# A Nanobody Against a Gemmatimonadota Protein with an eL8/eL30/eS12/Gadd45 Domain

The most distinctive residue of this site was a glutamate: an acidic side chain on a helix, with leucines, a proline and a histidine for neighbours. It belonged to the target, a ribosomal protein eL8/eL30/eS12/Gadd45 domain-containing protein from Gemmatimonadota, and the binder was a nanobody. Nothing here was measured: structures came from a model, and effects on binding were predicted by scoring the modelled interfaces.

Target sequence: MIGMDAAQQRKLVGLIGLGVRGRGAIIGVQQVREAARRGKLHLAIAAPDASSNSLEKVLPLLHARGITVVAGPSAVELGSAAGREATAVIGIVDKGLAKGIRALSLGPMPDTRRDGEELG

Starting nanobody: QVQLVESGGGLVQSGDSLRLSCTASGRTYFISVMGWYRQAPGKRRELVADILIDGIANYADSVKGRFTISRDNTKDTVYLQMNSLKPEDTAVYYCNAQDVLRGRDYWGKGTQVTVSS

Predicted starting complex, target first:
């Protein structure tokens, strides 16, 4: 399970905003699909509450291209981070920004697993 | 929605190698992380290695340098190359796949690896 606490989530939102203002991030299903096809996309952030229809338009392409998708905040919050209405997906085209976001969402704690993980 | 099928387990001698495979089928494009866990009798299930779709891998300390995880995204298959096997590697090895958006895990039925001295 990927764990991101509230502070990490706020940092993610801030990085998304910086990316949008700096043209290192792109917004929306269609633009993300186009960036992925052109080989420009390094990471994507998807809203967990986005509709299956929206996600199914983009995730298969991202999967096929080996592009990591991390869970973002709600679609409303993701849109707000970008200065927009509700948004299902944001793509990161700046390599440095993608690295910073990946470090937040995927964590550097591989061996210190918490006891609360339940494995079936 | 997702089914995982492991293969490659067996009985080997100390020092031998084995390669495990796990293939995912179904709605696999929601899967962001695949990996291997193992559970020996009387012990907790522990992470062995996992790998992101972009190839970034993580390993338990006990297997670093001996085990290598890799994936083939065109086949939705993850591999665990296990070299220099030791009796303490004896366990049931389970494939795991994670849908990070829905917070849902999928598990294989497990494959037995037994390393004799």
């Amino acid at each position: 399970m990927i764990g991101m606490d509230a502070a990490q989530q706020r940092k993610l939102v801030g990085l998304i905003g910086l990316g949008v203002r700096g043209r290192g991030a792109i917004i929306g299903v269609q633009q993300v699909r186009e960036a992925a096809r052109r080989g420009k996309l390094h990471l994507a952030i998807a809203a967990p509450d986005a509709s299956s229809n929206s996600l199914e338009k983009v995730l298969p392409l991202l999967h096929a291209r080996g592009i990591t998708v991390v869970a973002g905040p709600s679609a409303v919050e993701l849109g707000s981070a970008a200065g927009r209405e509700a948004t299902a997906v944001i793509g990161i085209v700046d390599k440095g920004l993608a690295k910073g976001i990946r470090a937040l969402s995927l964590g550097p704690m591989p061996d210190t697993r918490r006891d609360g993980e339940e494995l079936g | 929605q997702v089914q995982l099928v492991e293969s490659g387990g067996g009985l080997v001698q100390s020092g031998d190698s084995l390669r495990l495979s796990c293939t995912a089928s179904g709605r696999t494009y929601f899967i962001s992380v695949m990996g291997w866990y193992r559970q020996a009798p009387g012990k907790r299930r522990e992470l062995v290695a996992d790998i992101l779709i972009d190839g970034i891998a993580n390993y338990a300390d006990s297997v670093k340098g001996r085990f290598t995880i890799s994936r083939d995204n065109t086949k939705d298959t993850v591999y665990l190359q296990m070299n220099s096997l030791k009796p303490e590697d004896t366990a049931v090895y389970y494939c795991n796949a994670q849908d990070v958006l829905r917070g849902r895990d999928y598990w294989g039925k497990g494959t037995q690896v037994t390393v004799s001295s």

Residues are numbered sequentially along each chain, not by an antibody scheme. The glutamate was Glu56. In the starting model the nanobody's Arg27 formed a salt bridge with it, and Tyr29 and Phe30, also in CDR1, lay against the same helix. CDR2 reached the target's Thr68, Arg102 and Leu106, while CDR3 met Ile2, Ala46 and Ala71. The starting nanobody was the first working design.

1. The first mutant carried Tyr29Leu, in CDR1. Tyr29 had hydrogen-bonded to the target's Glu56 and packed against Glu56, Leu59, Pro60 and His63. Computed for Tyr29Leu: weaker binding to the target. The working design stood. The model gave no reliable placement for the leucine, so its contacts are unknown. Leucine has neither an aromatic ring nor a hydroxyl, and losing both may have been the cost.

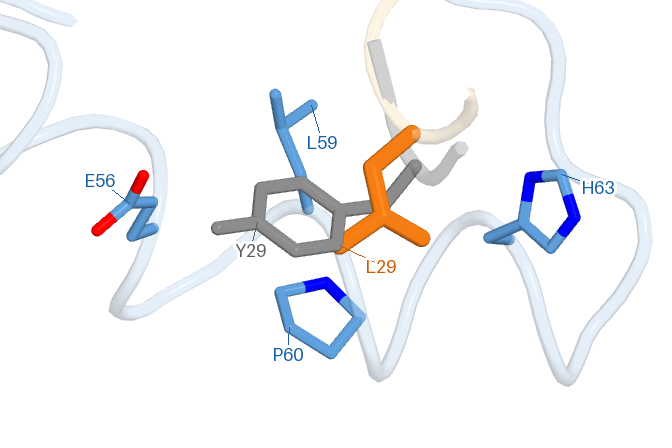
Tyr29Leu beside the target's Glu56, Leu59, Pro60 and His63, with the old side chain in gray, the new one in orange and the target's residues in blue. In every panel, a dashed line is a polar contact in that particular model; the text goes by what most predictions agree on, which may be fewer bonds.

2. Tyr59Leu changed a CDR2 residue that had no steady contact with the target. The predicted binding call for this swap was no change, and it was not carried forward. Leucine made no steady contact either, which fits the result. Elsewhere, the framework residue Arg45 lost its packing on the target's Leu119.

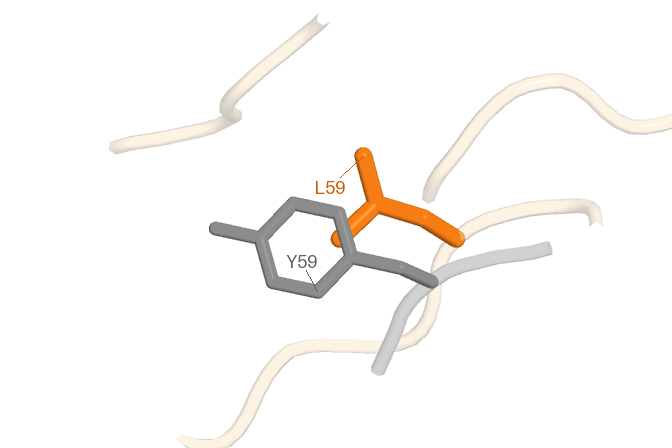
Tyr59Leu, with no target residue close enough to be drawn.

3. Tyr29Arg returned to the CDR1 tyrosine and its contacts with Glu56, Leu59, Pro60 and His63. In this mutant, target binding was predicted to be greatly diminished, and the working design was kept. The arginine could not be placed reliably. Glu56 might have welcomed a positive charge, but Leu59 and Pro60 are nonpolar, and a charged chain was probably a poor replacement for the ring there.

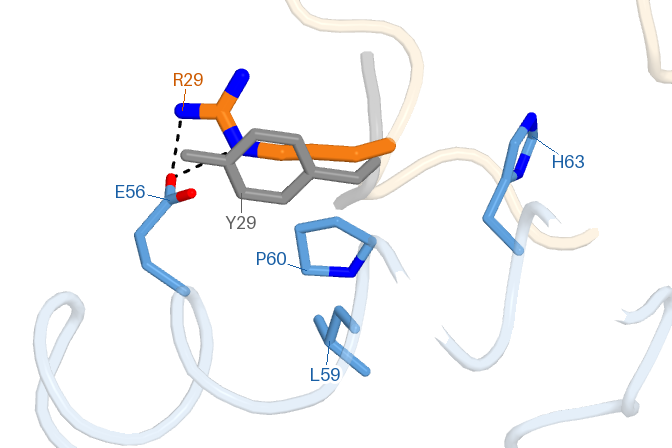
Tyr29Arg beside the target's Glu56, Leu59, Pro60 and His63.

4. Val100Met/Arg104Phe made two swaps in CDR3. Val100 had packed on the target's Ile2; Arg104 had no steady contact. The predicted verdict on the pair was an impaired binder, so neither swap was kept. Neither new side chain was placed with any certainty. The contacts do not explain the loss, and the two swaps cannot be separated.

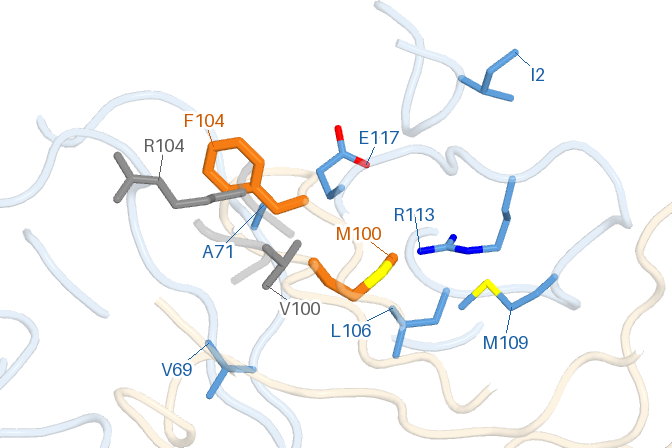
Val100Met/Arg104Phe near the target's Ile2, Val69, Ala71, Leu106 and Met109.

5. Ser32Leu, in CDR1, replaced a small polar residue that had only grazed the target's Val69. Between mutant and working design, the predicted advantage lay heavily with the working design, which stayed in place. The leucine's position was unresolved. Its extra bulk may not have fitted where serine did, though no modelled contact confirms this.

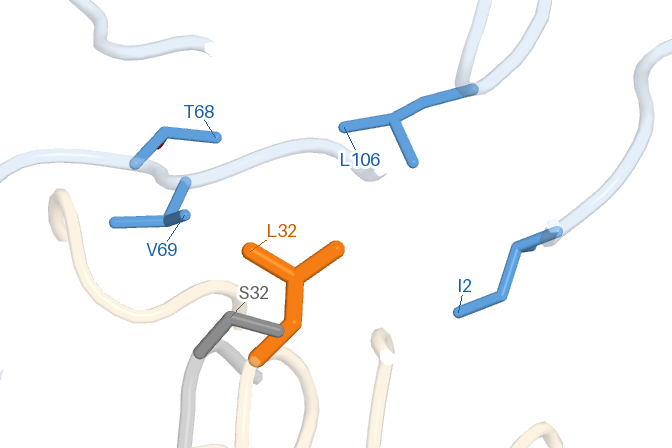
Ser32Leu near the target's Ile2, Thr68, Val69 and Leu106.

6. Thr28Ile/Leu52Arg paired a CDR1 swap with one in CDR2. Thr28 had lightly touched the target's His63, and Leu52 had packed on Leu106. The mutant was predicted to bind more loosely than the working design, and both swaps were dropped. Neither new side chain had a dependable position. A charged arginine is a poor match for Leu106, which may have contributed, but the swaps were never tested apart.

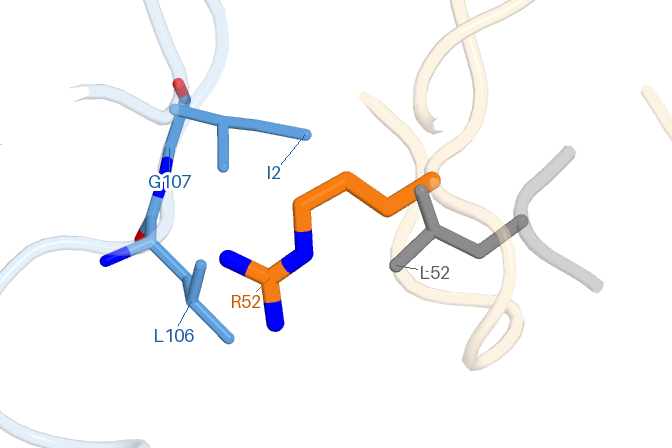
Leu52Arg, from the Thr28Ile/Leu52Arg mutant, near the target's Ile2, Leu106 and Gly107.

7. Tyr29Trp put a larger aromatic residue in place of the tyrosine that bonded to Glu56 and packed along the helix. Computed for Tyr29Trp: essentially unaltered binding to the target. The swap was not adopted. The nanobody shifted somewhat, and tryptophan still packed on Glu56, Leu59, Pro60 and His63, but without the hydrogen bond. Keeping an aromatic surface probably offset that loss.

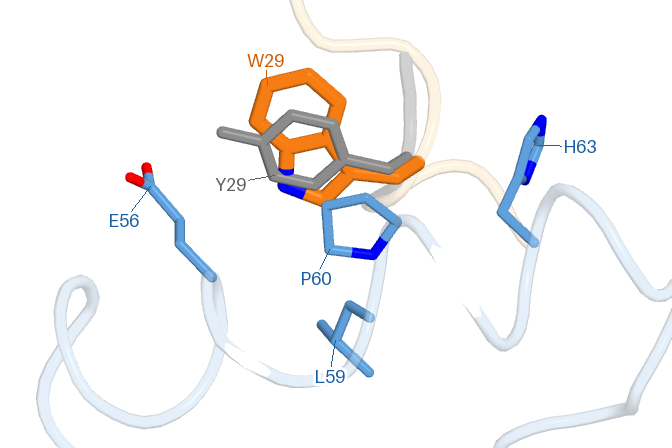
Tyr29Trp beside the target's Glu56, Leu59, Pro60 and His63.

8. Arg102His changed a CDR3 residue of the nanobody, not the target's own Arg102. The arginine had made only slight contact with the target's Pro48 and Ser52. The predicted binding call was about even, and the working design remained. Histidine touched Pro48 just as lightly, the nanobody shifted, and Arg45 no longer packed on Leu119. So little contact was at stake that a small effect is unsurprising.

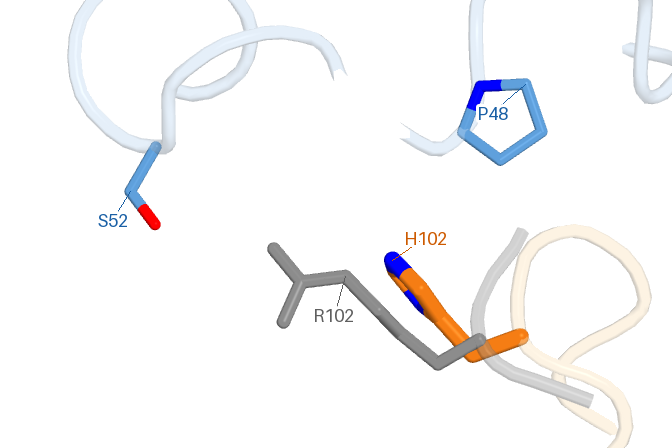
The nanobody's Arg102His near the target's Pro48 and Ser52.

9. Phe30Trp exchanged one CDR1 aromatic residue for a larger one. Phe30 had packed on the target's Leu59. In this mutant, target binding was predicted to be greatly enhanced, and Phe30Trp was carried forward. Tryptophan packed on Ser52, Leu55, Glu56 and Leu59 and hydrogen-bonded to Glu56, while Tyr29 lost its own bond to that residue. The broader aromatic surface was the likely source of the gain.

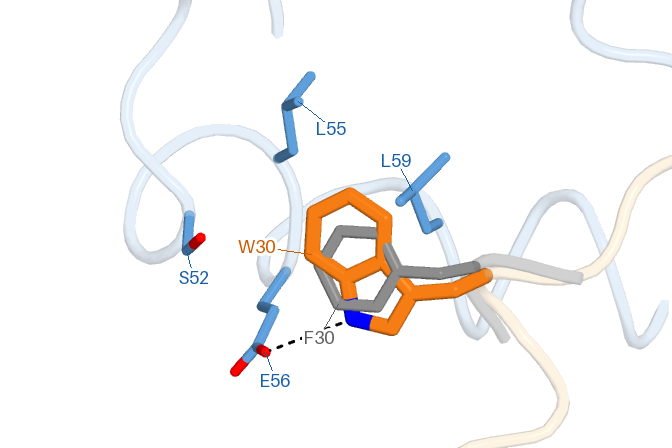
Phe30Trp beside the target's Ser52, Leu55, Glu56 and Leu59.

10. Ile53Thr, in CDR2, was made on the design carrying Trp30. Ile53 had packed on the target's His63, Gly66 and Thr68. The predicted verdict was an improved binder, and the swap joined the working design. Threonine packed on Gly66, Ile67 and Thr68 as the nanobody shifted. Tyr29 regained its bond to Glu56 while Trp30 lost its own, the side chain of Ser32 bonded to the backbone of Val69, and Leu52 reached the target's Arg102. A smaller, more polar residue may simply have suited this loop better.

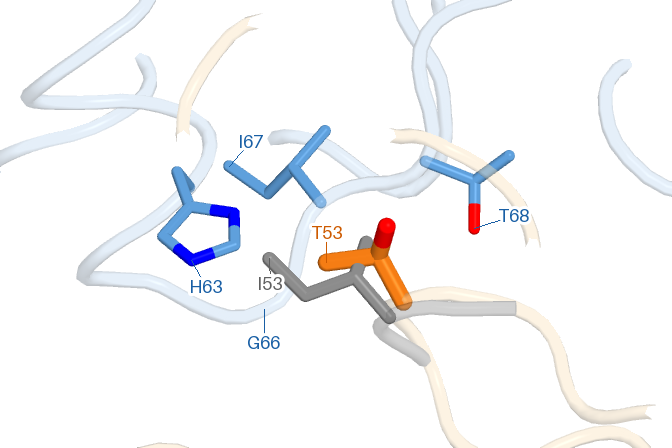
Ile53Thr near the target's His63, Gly66, Ile67 and Thr68.

11. Asp50Leu/Asn58Gln changed two CDR2 residues, neither with a steady contact. Between mutant and working design, the predicted advantage went to the mutant, and both swaps were carried forward. Leu50 just reached Ile2, and Gln58 packed on Leu106. After a shift, Val33 packed on Ile2, while Gln98 packed on Met1 and its side chain bonded to the backbone of Ile2. The added contacts may account for the gain, but it belongs to the pair.

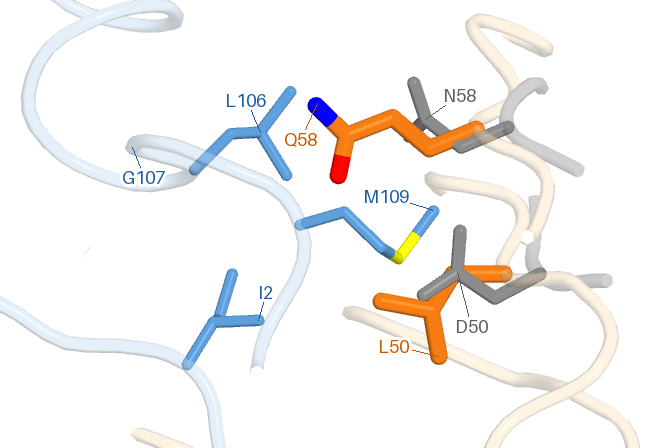
Asp50Leu/Asn58Gln near the target's Ile2, Leu106, Gly107 and Met109.

12. Trp30Phe restored the original CDR1 residue in the newer background. Trp30 had been packing on the target's Leu55, Glu56 and Leu59. The mutant was predicted to bind more loosely than the working design, so tryptophan stayed. Phenylalanine packed on Leu59 alone, and Leu101 in CDR3 moved its packing from Leu59 to Leu55. The smaller ring system's reduced coverage of the helix probably mattered.

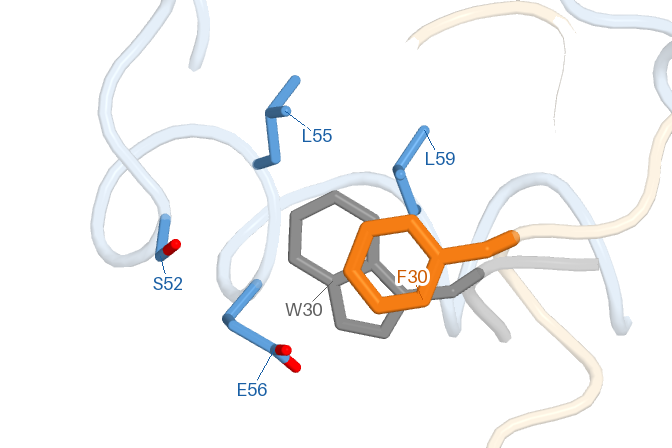
Trp30Phe beside the target's Ser52, Leu55, Glu56 and Leu59.

13. Asp54Thr removed an acidic residue from CDR2. Asp54 had hydrogen-bonded to the target's Thr68 through both its backbone and its side chain, and had formed a salt bridge with the target's Arg102. Computed for Asp54Thr: much weaker binding to the target. The aspartate was retained. Threonine only brushed Thr68 and Arg102. Ser32 lost its bond to Val69, and Leu52 its packing on Thr68 and Arg102. The missing negative charge opposite Arg102 was a likely cause.

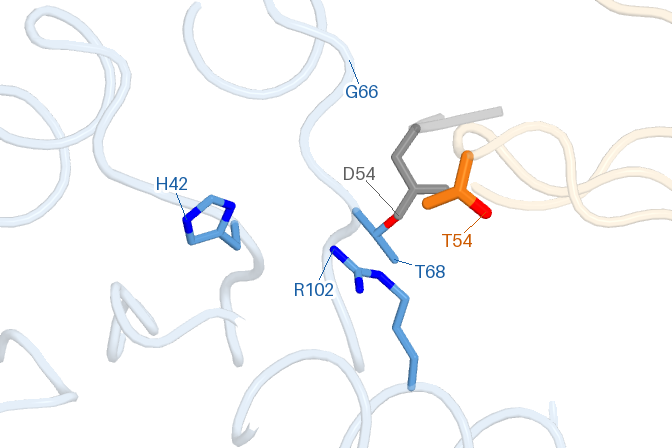
Asp54Thr near the target's His42, Gly66, Thr68 and Arg102.

14. Gly103Phe placed a large aromatic residue in CDR3, where glycine had come only marginally near the target's Met1. The predicted binding call was no real change, and glycine stayed. Phenylalanine packed on Pro48, and the side chain of the nanobody's Arg102 bonded to Ser52 and to the backbone of Pro48 and Ala50. Why these extra contacts brought no predicted benefit is unclear.

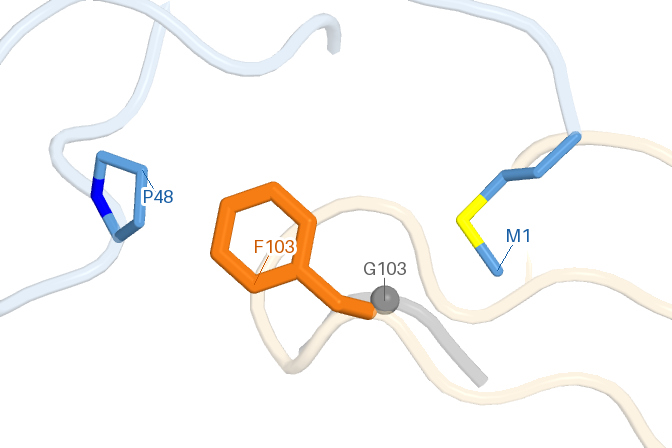
Gly103Phe near the target's Met1 and Pro48.

15. Tyr29Ser cut the CDR1 tyrosine down to a small polar residue. By now Tyr29 packed on Glu56, Leu59, Pro60 and His63 without a hydrogen bond. In this mutant, target binding was predicted to be roughly preserved, and the swap was not adopted. Serine kept packing on Leu59 and Pro60, and the nanobody's Arg102 gained bonds to Ser52 and the backbone of Pro48 and Ala50. The contacts do not settle why losing the ring cost so little.

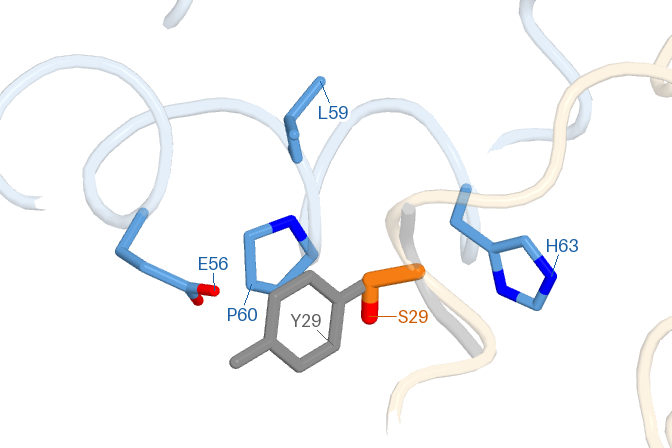
Tyr29Ser beside the target's Glu56, Leu59, Pro60 and His63.

16. Thr28Asn/Leu101Met combined swaps in CDR1 and CDR3. Thr28 had brushed His63, and Leu101 had packed on Ala46, Leu59 and Ala71. The predicted verdict was a severely impaired binder, and neither swap was kept. Asparagine still brushed His63; methionine packed on Ala46, Pro48 and Ala71. Trp30 lost its packing on Glu56, and Gln98 its packing on Met1. These changes look modest beside so large a loss, and the two swaps remain entangled.

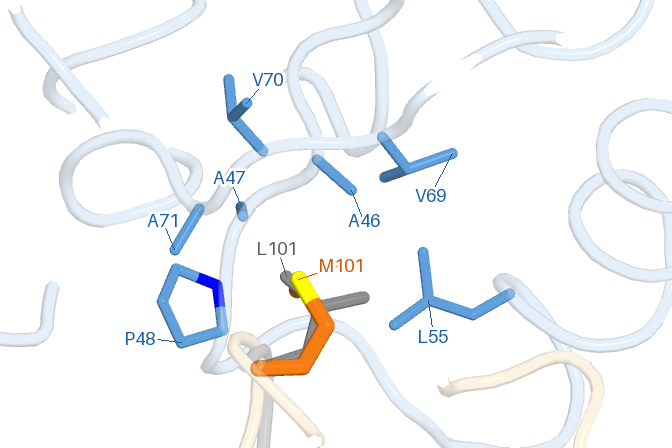
Leu101Met, from the Thr28Asn/Leu101Met mutant, near the target's Ala46, Pro48, Leu55 and Ala71.

17. Thr28His/Trp30Lys altered two CDR1 residues: the threonine near His63 and the tryptophan packed on Leu55, Glu56 and Leu59. Between mutant and working design, the predicted advantage lay strongly with the working design, which was unchanged. Histidine still brushed His63, but lysine merely skimmed Leu59. The nanobody shifted, and contacts from Val33 to Ile2, Leu52 to Thr68 and Gln98 to the backbone of Ile2 disappeared. Losing the aromatic surface at position 30 was a probable factor, though the swaps came together.

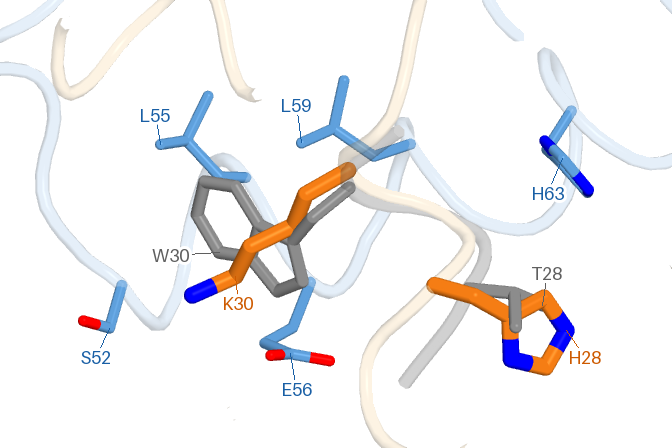
Thr28His/Trp30Lys near the target's Ser52, Leu55, Glu56, Leu59 and His63.

The best design overall was the one carrying Phe30Trp, Ile53Thr, Asp50Leu and Asn58Gln, predicted to bind far better than the starting nanobody.

Best design: QVQLVESGGGLVQSGDSLRLSCTASGRTYWISVMGWYRQAPGKRRELVALILTDGIAQYADSVKGRFTISRDNTKDTVYLQMNSLKPEDTAVYYCNAQDVLRGRDYWGKGTQVTVSS

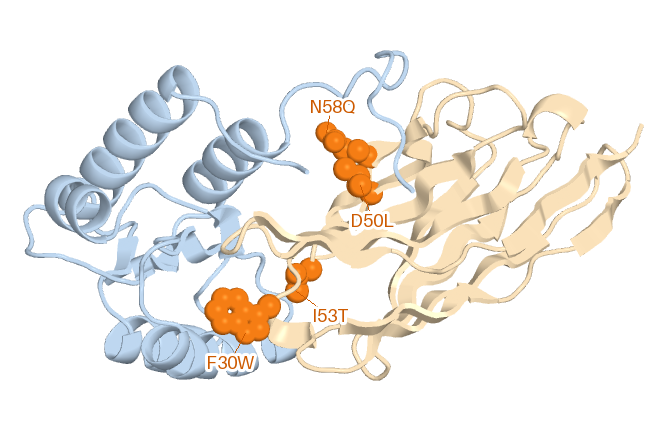
The whole final complex, with the target in pale blue, the binder in pale orange and the side chains that differ from the start as orange spheres.

**What this target wants from a binder**

The predictions favored a broad aromatic residue at position 30, against the helix of Leu55, Glu56 and Leu59. Tryptophan was preferred to phenylalanine in both backgrounds, and lysine fared badly, though alongside another swap. Next to it, Arg27 offered a positive charge to Glu56, a sensible pairing that was never tested. Position 29 was less simple: tryptophan matched tyrosine early, and serine did so later, but leucine and arginine were disfavored in the starting background.

In CDR2, the predictions favored an acidic residue at 54, facing Thr68 and the target's Arg102, and threonine over isoleucine at 53. Leu50 and Gln58 were favored as a pair. Leu52 lay against Leu106, where arginine looked unpromising, though it was tried only with Thr28Ile. Ser32 was best left small and polar; leucine there was strongly disfavored.

In CDR3, Leu101 filled a nonpolar patch around Ala46 and Ala71, and the mutant that altered it, together with Thr28, fared badly. Gln98 reached the target's first two residues. Positions 59, 102 and 103 tolerated the single swaps tried, so they offered little leverage. Above all, the predictions advised against putting a positive charge in place of the aromatic residues on the helix, or removing the negative charge that faces the target's Arg102.